# Nanobody substitutions against nicotine blue oxidoreductase

Target, nicotine blue oxidoreductase from an unclassified Ferrovum: MEGKRHGLLLLAAGSSRRFGENKLLLKDETGQYLAIRVAELYAHLEYKWAAITSRQLALIEPLCRLGYQVTVLKDSPSFSYSLKVLVENTKNHASWLVALADMPCIQPTTVEQLMNCLQQGKPLVVPRYRGKRGNPVGFSRAYLSSIMALNGDYGLREILENNPEAVNWLEVEDEGVVFDIDEPEHWLKYLRQGVGALQ

Starting nanobody, numbered sequentially along its chain: QVQLVESGGGLVQAGGSLRLSCAASGRTLSDSVMGWFRQAPGKEREFVAVVEWSGGRTDYAHSVKGRFTISRDNAKNTVYLQMNSLKPEDTAVYYCAVWELSSGLRPKTYWGQGTQVTVSS

Modelled complex:
């Protein structure tokens, strides 16, 4: 065993009916997919895992090229289902950073700080921007059982709210931790600022 | 338990064709995504092509589009890679991969042992 593993889990199996198409396959002006722009933010990390569905096969090549281990799901009925599948495949890890594939503006320094907290053994690590809870969220294996007990109606929010004393807030001046692409207006805002704009 | 056995590799002249096969044994994998990867000496394994269980959705690495065609025969539990217009750059060990689709928590990924393809100039 090569010491403790701290894994990045990229949840790219969701769909958004708001767009009338799969938002993770939206392309920027260079022709690159939204989900891959997010995946690039974490590409320097050693242990990287991604969950996609069969509706996103176009993501396989670029994810593999960036060093991700890719899990293909038939369907993903919920956030917690995809998360549990990736955690099940990585039970030998000491901690996980859970990233959402629709949040393309998180700064590299924020990613480094979150990983440092996990490497220090902090049990729950959550970025906060001006009072707002953000992503990505980190958890240690101390919460493995809690994660695996989630069903389709629960996510990480419940664990954080039930264990406030264990939450380590990382105060950041990174608006990217609270900005996700959820509506067409968010996509237009991202495009106007350019690739990596909210640095 | 699922085992994947690739066949059809070999030596071929540039411009030639080969057809790779990957047969799965143990149980039927009709509810799966099947694909091919390759690894040249000293290089990282790279994606080549993928096909979903119904056969309707495929995807290809840019370097092989138009030259390679992936297909599957679910009755034979087999995935194929037809490789045309081969180039020396296609020289690699080719691995098949299967992602077993599951609604449970333990989707499984299987890898074959690999088959050598060598394209001479």
């Amino acid at each position: 065993m090569e010491g403790k593993r701290h894994g990045l889990l990229l949840l790219a199996a969701g769909s958004s009916r708001r767009f009338g198409e799969n938002k993770l396959l939206l392309k920027d002006e260079t022709g690159q997919y939204l989900a891959i722009r997010v995946a690039e933010l974490y590409a320097h990390l050693e242990y990287k895992w991604a969950a996609i569905t069969s509706r996103q096969l176009a993501l396989i090549e670029p994810l593999c090229r960036l060093g991700y281990q890719v899990t293909v799901l038939k369907d993903s009925p919920s956030f917690s289902y995809s998360l549990k599948v990736l955690v099940e495949n990585t039970k030998n890890h000491a901690s996980w950073l859970v990233a959402l594939a629709d949040m393309p503006c998180i700064q590299p320094t924020t990613v480094e700080q979150l990983m440092n907290c996990l490497q220090q053994g902090k049990p729950l690590v959550v970025p906060r921007y001006r009072g707002k809870r953000g992503n990505p969220v980190g958890f240690s294996r101390a919460y493995l059982s809690s994660i695996m007990a989630l069903n389709g109606d629960y996510g990480l929010r419940e664990i954080l709210e039930n264990n406030p004393e264990a939450v380590n807030w990382l105060e950041v001046e990174d608006e990217g931790v609270v900005f996700d692409i959820d509506e067409p207006e968010h996509w237009l805002k991202y495009l106007r600022q350019g690739v990596g704009a909210l640095q | 338990q699922v085992q994947l056995v690739e066949s059809g590799g070999g030596l071929v002249q540039a411009g030639g064709s080969l057809r790779l096969s990957c047969a799965a044994s143990g149980r039927t994998l009709s509810d799966s995504v099947m694909g091919w990867f390759r690894q040249a000496p000293g290089k990282e394994r790279e994606f080549v092509a993928v096909v979903e269980w119904s056969g309707g959705r495929t995807d290809y690495a840019h370097s092989v589009k138009g030259r390679f065609t992936i297909s599957r025969d679910n009755a034979k539990n087999t995935v194929y890679l037809q490789m045309n217009s081969l180039k020396p750059e296609d020289t690699a060990v080719y691995y098949c991969a299967v992602w077993e689709l599951s609604s449970g928590l333990r989707p499984k990924t299987y890898w074959g042992q690999g088959t050598q393809v060598t394209v001479s100039s």

All structures and binding outcomes here are computed from modeled complexes, not measured.

## Round 1: R57I

Q: The binder's Arg57, in CDR2, hydrogen-bonds to the target's Ser54 backbone and lies against Arg55. What does R57I do to predicted binding?

A: It weakens, and no reliable pose emerges. Isoleucine's side chain cannot donate a hydrogen bond, which may matter beside this target loop. The starting design remains the parent.

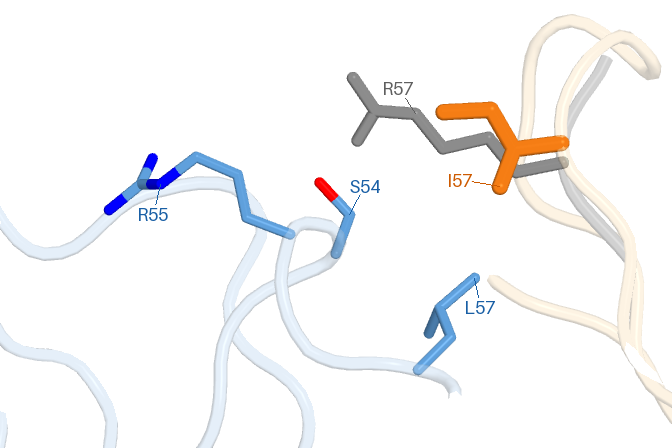
R57I near target Ser54, Arg55 and Leu57, with the old side chain gray, the new one orange and the target blue. In every panel, a dashed line is a polar contact in that particular model; a bond that most other predictions lack is treated as absent in the text.

## Round 2: V33R and R106K

Q: The binder's Val33 (CDR1) touches target Leu57, while its Arg106 (CDR3) forms a salt bridge with target Glu88. How does predicted binding shift with V33R and R106K?

A: Sharply downward, leaving the pose uncertain. Arginine may suit a hydrophobic contact poorly, but either substitution could be responsible.

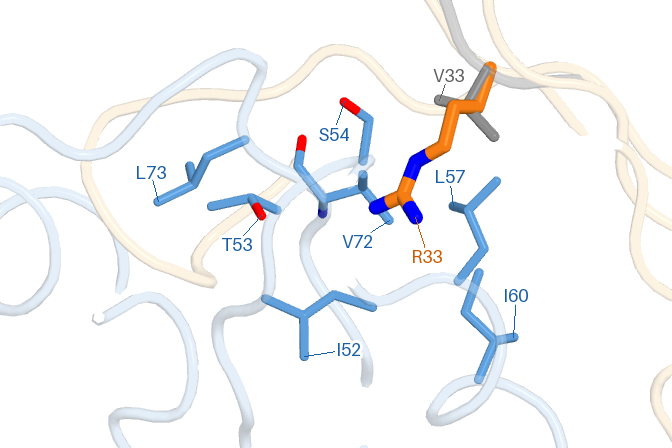
V33R overlaid on the parent's pose, near target Ser54, Leu57, Ile60 and Val72.

## Round 3: D59H and L101E

Q: The binder's Asp59 (CDR2) grazes target Leu57 and Ala58, and its Leu101 (CDR3) rests on Val72, Leu73 and Lys74. True or false: D59H with L101E raises predicted affinity.

A: True, and this becomes the parent. His59 settles against Leu57 and Ala58. Glu101 touches Leu73 and hydrogen-bonds to Tyr81 and the Lys74 backbone, though the binder's Ser102 and Gly104 lose their bonds to Tyr81. Closer packing, the new polar bonds or both could explain the gain.

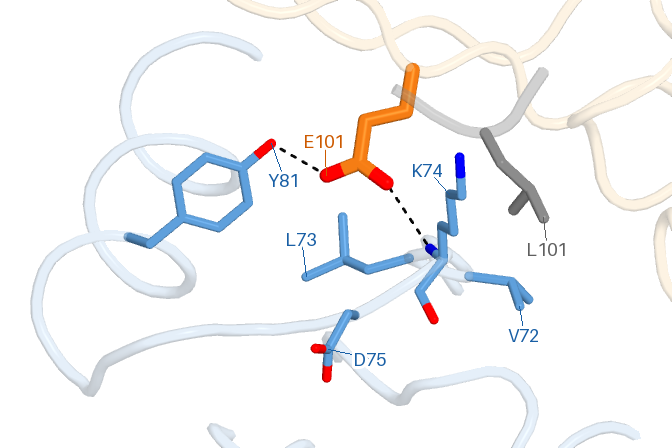
L101E beside target Leu73, Lys74 and Tyr81.

## Round 4: W99F and E101N

Q: In CDR3, Trp99 hydrogen-bonds to the target's Val70 backbone and covers Thr71 and Val72, while Glu101 bonds to target Lys74 and Tyr81. With W99F and E101N, is binding predicted to drop?

A: Yes. The pose shifts, placing Phe99 against target Ile60 and Cys64, while Asn101 only brushes Val72 and Lys74. Losing the hydrogen bonds at both positions probably loosens CDR3's hold.

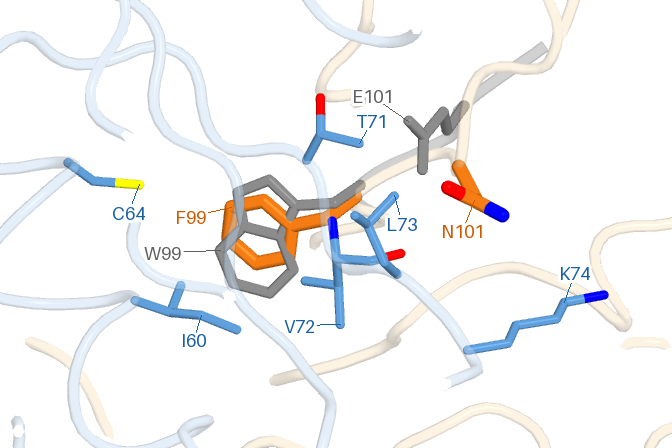
W99F and E101N near target Ile60, Cys64, Val72 and Lys74, with the parent overlaid on the variant's pose.

## Round 5: L105F

Q: The parent's Leu105, in CDR3, makes no consistent target contact. Is L105F predicted to bind more strongly?

A: No, about equally, so the parent stays. Phe105 reaches target Tyr81, Lys84 and Met148, but the extra contact brings no clear benefit.

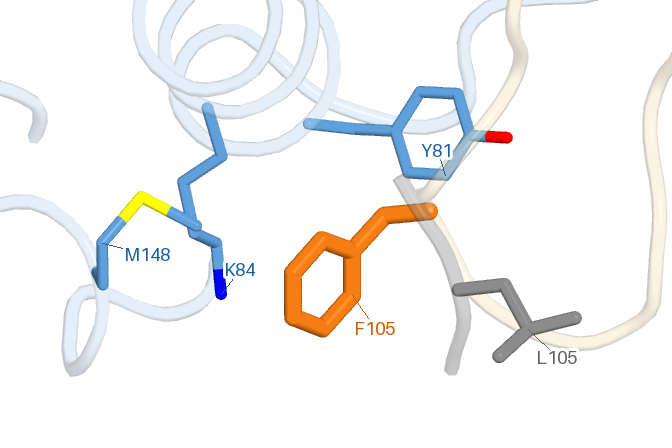
L105F near target Tyr81, Lys84 and Met148, with the parent overlaid on the variant's pose.

## Round 6: W99F

Q: The binder's Trp99 lies along the target strand from Val70 to Val72. What consequence does W99F alone have?

A: Predicted binding becomes much weaker, with no dependable pose. Phenylalanine is smaller and lacks the indole NH, so it probably forfeits both packing and the bond to Val70.

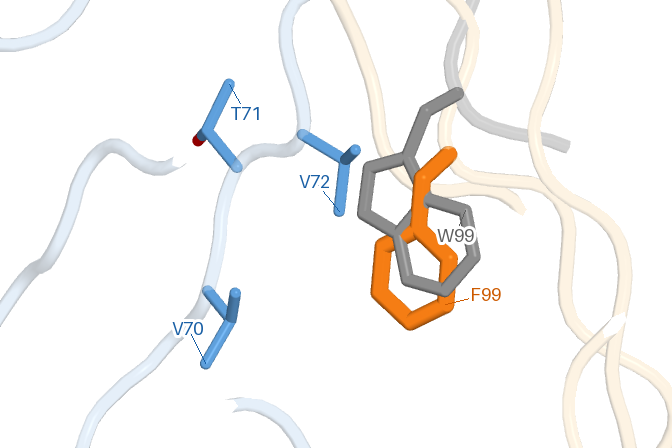
W99F beside target Val70, Thr71 and Val72.

## Round 7: H59Y and E101I

Q: The binder's His59 contacts target Leu57 and Ala58, and its Glu101 bonds to Lys74 and Tyr81. Do H59Y and E101I shift predicted binding?

A: Yes, far downward. Tyr59 keeps the same partners, while Ile101 touches Leu73 and Lys74 without hydrogen bonds. Removing the carboxylate is a plausible cause, though Tyr59 may contribute.

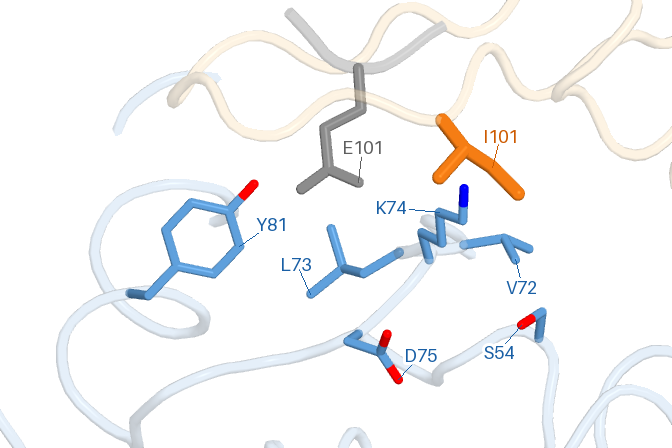
E101I near target Leu73, Lys74 and Tyr81.

## Round 8: V33E and H59W

Q: The binder's Val33 now touches target Val72, and its His59 meets the helix at Leu57 and Ala58. True or false: V33E with H59W boosts predicted affinity.

A: False; it falls steeply, and no convincing pose is found. A charge against hydrophobic Val72, an oversized ring against the helix, or both may be responsible.

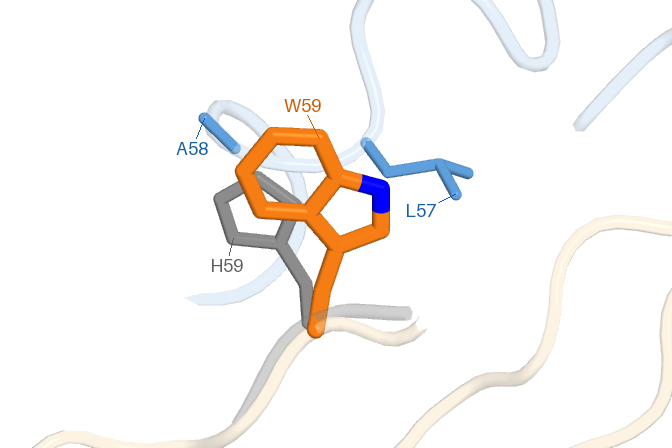
H59W overlaid on the parent's pose, beside target Leu57 and Ala58.

## Round 9: P107V

Q: The binder's Pro107, in CDR3, rests on target Val85. Assume P107V is introduced: is binding predicted to drop?

A: No, it is predicted to rise, and P107V joins the parent. Val107 contacts target Thr71, Leu73 and Val85, and its backbone hydrogen-bonds to Asn89. The branched side chain likely fits better between strand and helix, and replacing proline also frees a backbone NH.

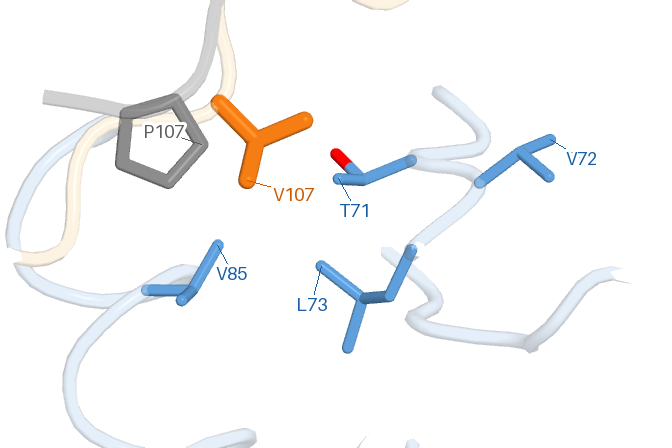
P107V among target Thr71, Leu73 and Val85.

## Round 10: W99L

Q: The binder's Trp99 still bonds to target Val70 and covers Thr71 and Val72. Is W99L a stronger predicted binder than the parent?

A: No, far weaker, with no trustworthy pose. Leucine offers neither a broad ring nor a side-chain donor, suggesting that hydrophobicity alone is insufficient here.

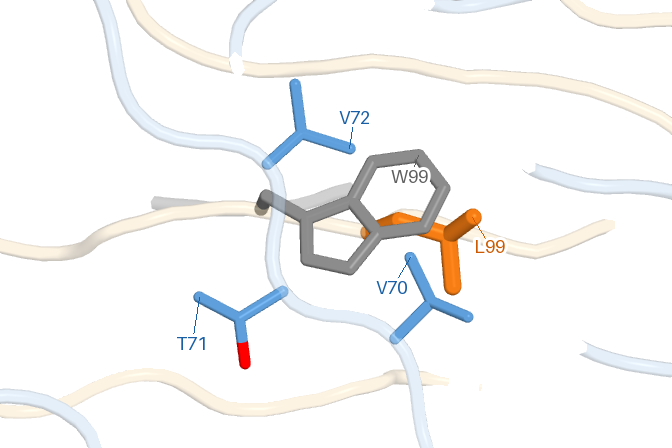
W99L beside target Val70, Thr71 and Val72.

## Round 11: W99Y

Q: With the binder's Trp99 on that same target strand, what does W99Y do?

A: Predicted binding weakens. Tyr99 touches Val72 but loses Thr71 and the Val70 bond, and the binder's Arg106 loses its salt bridge to Glu88. Tyrosine's hydroxyl apparently cannot stand in for the indole NH.

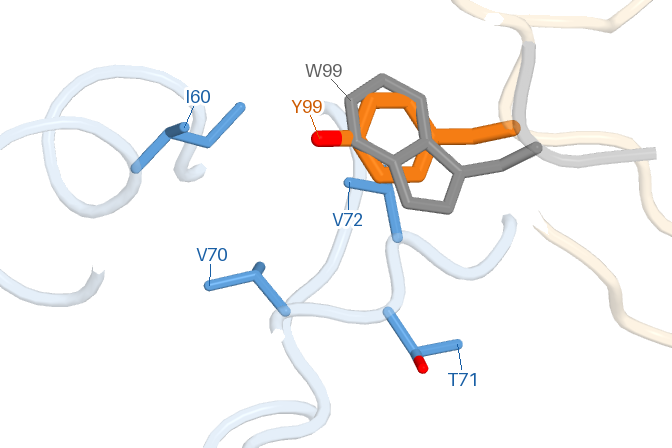
W99Y near target Ile60, Val70, Thr71 and Val72.

## Round 12: E52W

Q: The binder's Glu52, in CDR2, makes only glancing contact with target Ser54. Which way, if any, does E52W move predicted binding?

A: Far downward, although Trp52 presses against target Ser54 and Lys74. Those contacts do not explain the loss; these polar loops may prefer a carboxylate to a bulky ring.

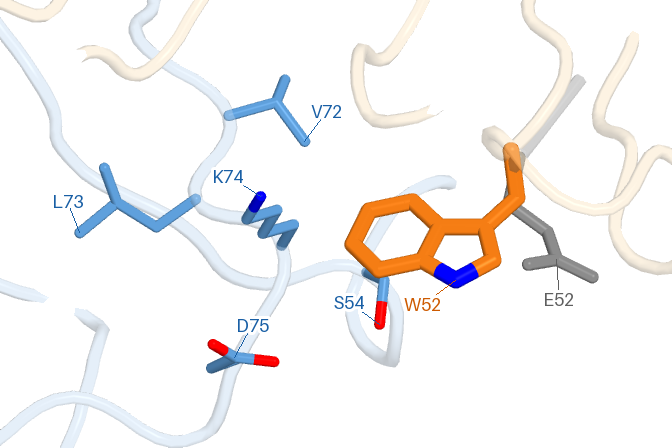
E52W near target Ser54, Lys74 and Asp75.

## Round 13: E52S and V107I

Q: The binder's Glu52 skims target Ser54, and its Val107 contacts Thr71, Leu73, Val85 and Asn89. True or false: E52S with V107I improves predicted affinity.

A: False; it drops substantially. Both new residues keep the old contacts, though the binder's Glu101 loses its bond to Lys74. The contacts explain little: the missing charge at 52 or extra bulk at 107 could each matter.

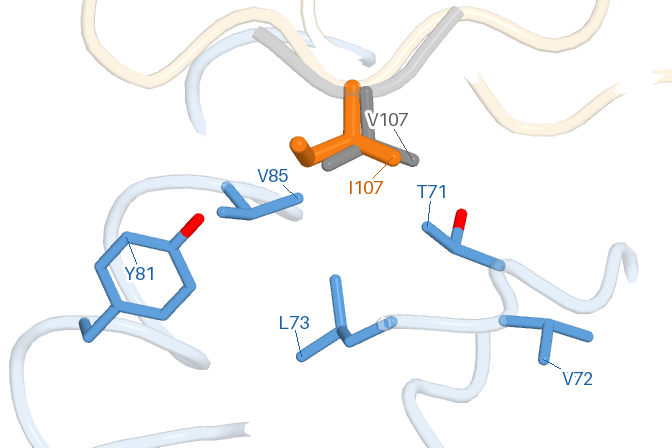
V107I among target Thr71, Leu73 and Val85.

## Round 14: E101D

Q: The binder's Glu101 hydrogen-bonds to target Tyr81 and the Lys74 backbone. Suppose it is shortened by E101D: is binding predicted to drop?

A: No, it stays roughly level, and the parent keeps glutamate. Asp101 bonds only to Tyr81, suggesting that a carboxylate reaching this tyrosine matters more than the backbone bond.

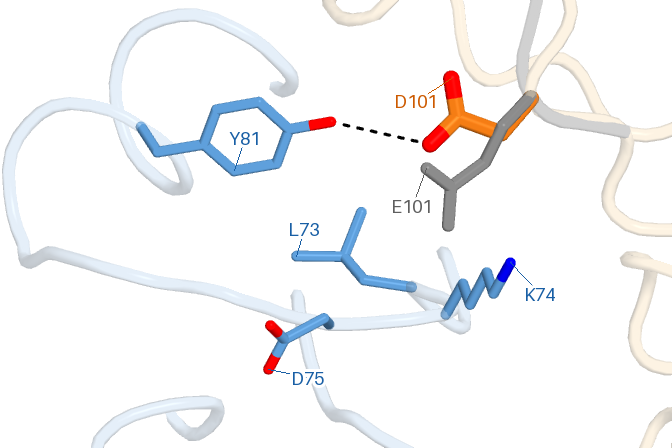
E101D near target Lys74 and Tyr81.

## Round 15: L105W

Q: In the current parent, Leu105 lies against target Tyr81, Lys84 and Val85. Is L105W predicted to bind more strongly?

A: Yes, and it becomes the parent. Trp105 contacts target Tyr81, Lys84 and Met148. Phenylalanine reached the same residues without a gain in an earlier parent, so the contacts alone do not explain this. The larger indole may cover these helices more fully.

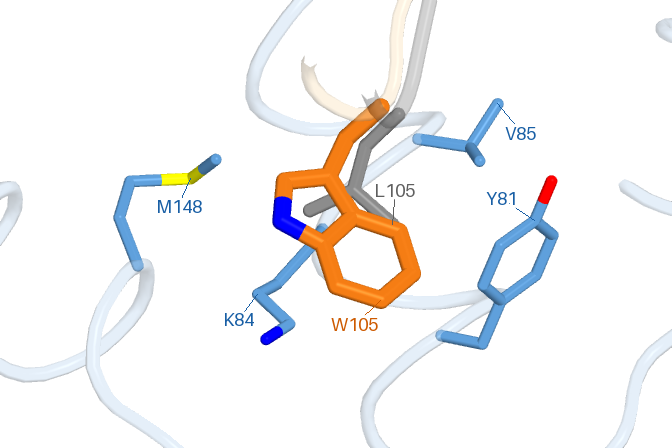
L105W near target Tyr81, Lys84, Val85 and Met148.

## Round 16: E101Y

Q: The binder's Glu101 retains its bonds to target Lys74 and Tyr81. What effect does E101Y have?

A: Predicted binding weakens, so the parent stands. Tyr101 leans on Leu73 and Lys74 but makes neither hydrogen bond. Packing seems a poor replacement for the carboxylate.

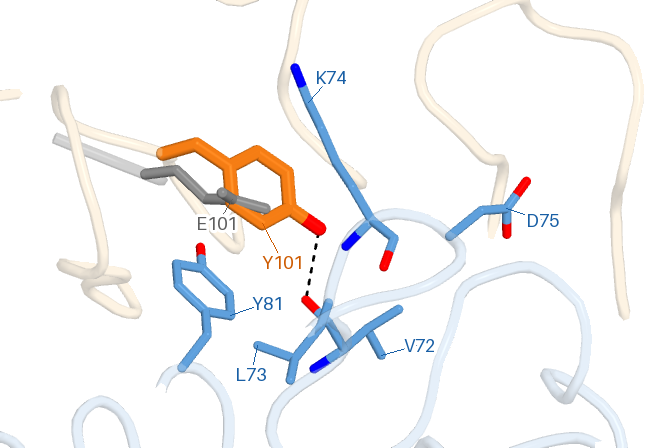
E101Y near target Leu73, Lys74 and Tyr81.

## The resulting design

The best design carries D59H, L101E, L105W and P107V, and is predicted to bind far better than the start, with a confidently modeled interface.

Its sequence: QVQLVESGGGLVQAGGSLRLSCAASGRTLSDSVMGWFRQAPGKEREFVAVVEWSGGRTHYAHSVKGRFTISRDNAKNTVYLQMNSLKPEDTAVYYCAVWEESSGWRVKTYWGQGTQVTVSS

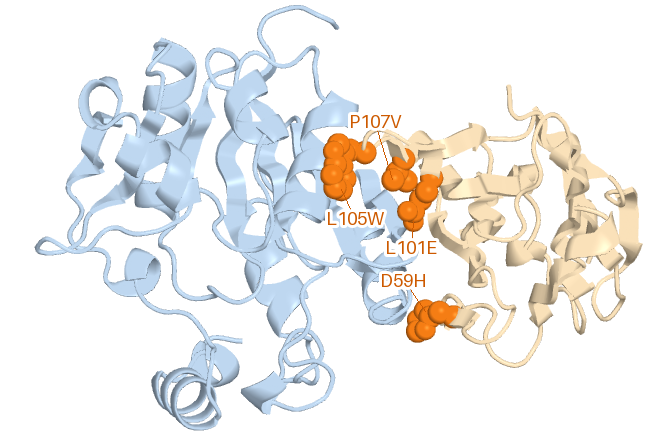
The final complex, with the target pale blue, the binder pale orange and the substituted side chains as orange spheres.

## What this target wants from a binder

The predictions favor a CDR3 that grips the target's Val70–Leu73 strand and the neighboring helix. Binder position 99 needs tryptophan, which both covers the strand and bonds to its backbone. Position 101 favors glutamate or aspartate reaching target Tyr81. Tryptophan at 105 spans Tyr81, Lys84 and Met148, and valine at 107 fits among Thr71, Leu73 and Val85. Arg106 supplies a salt bridge to Glu88.

Outside CDR3, the binder's Phe47, Val50 and His59 meet the target helix running from Leu57 to Glu61. The predictions also favor keeping Val33, Arg57 and Glu52, which hydrogen-bonds to target Ser54 in the final model.

They argue against smaller side chains at 99, uncharged ones at 101, tryptophan at 52 and isoleucine at 57. Charges at 33 and larger rings at 59 also look unfavorable, though these appear only alongside other substitutions.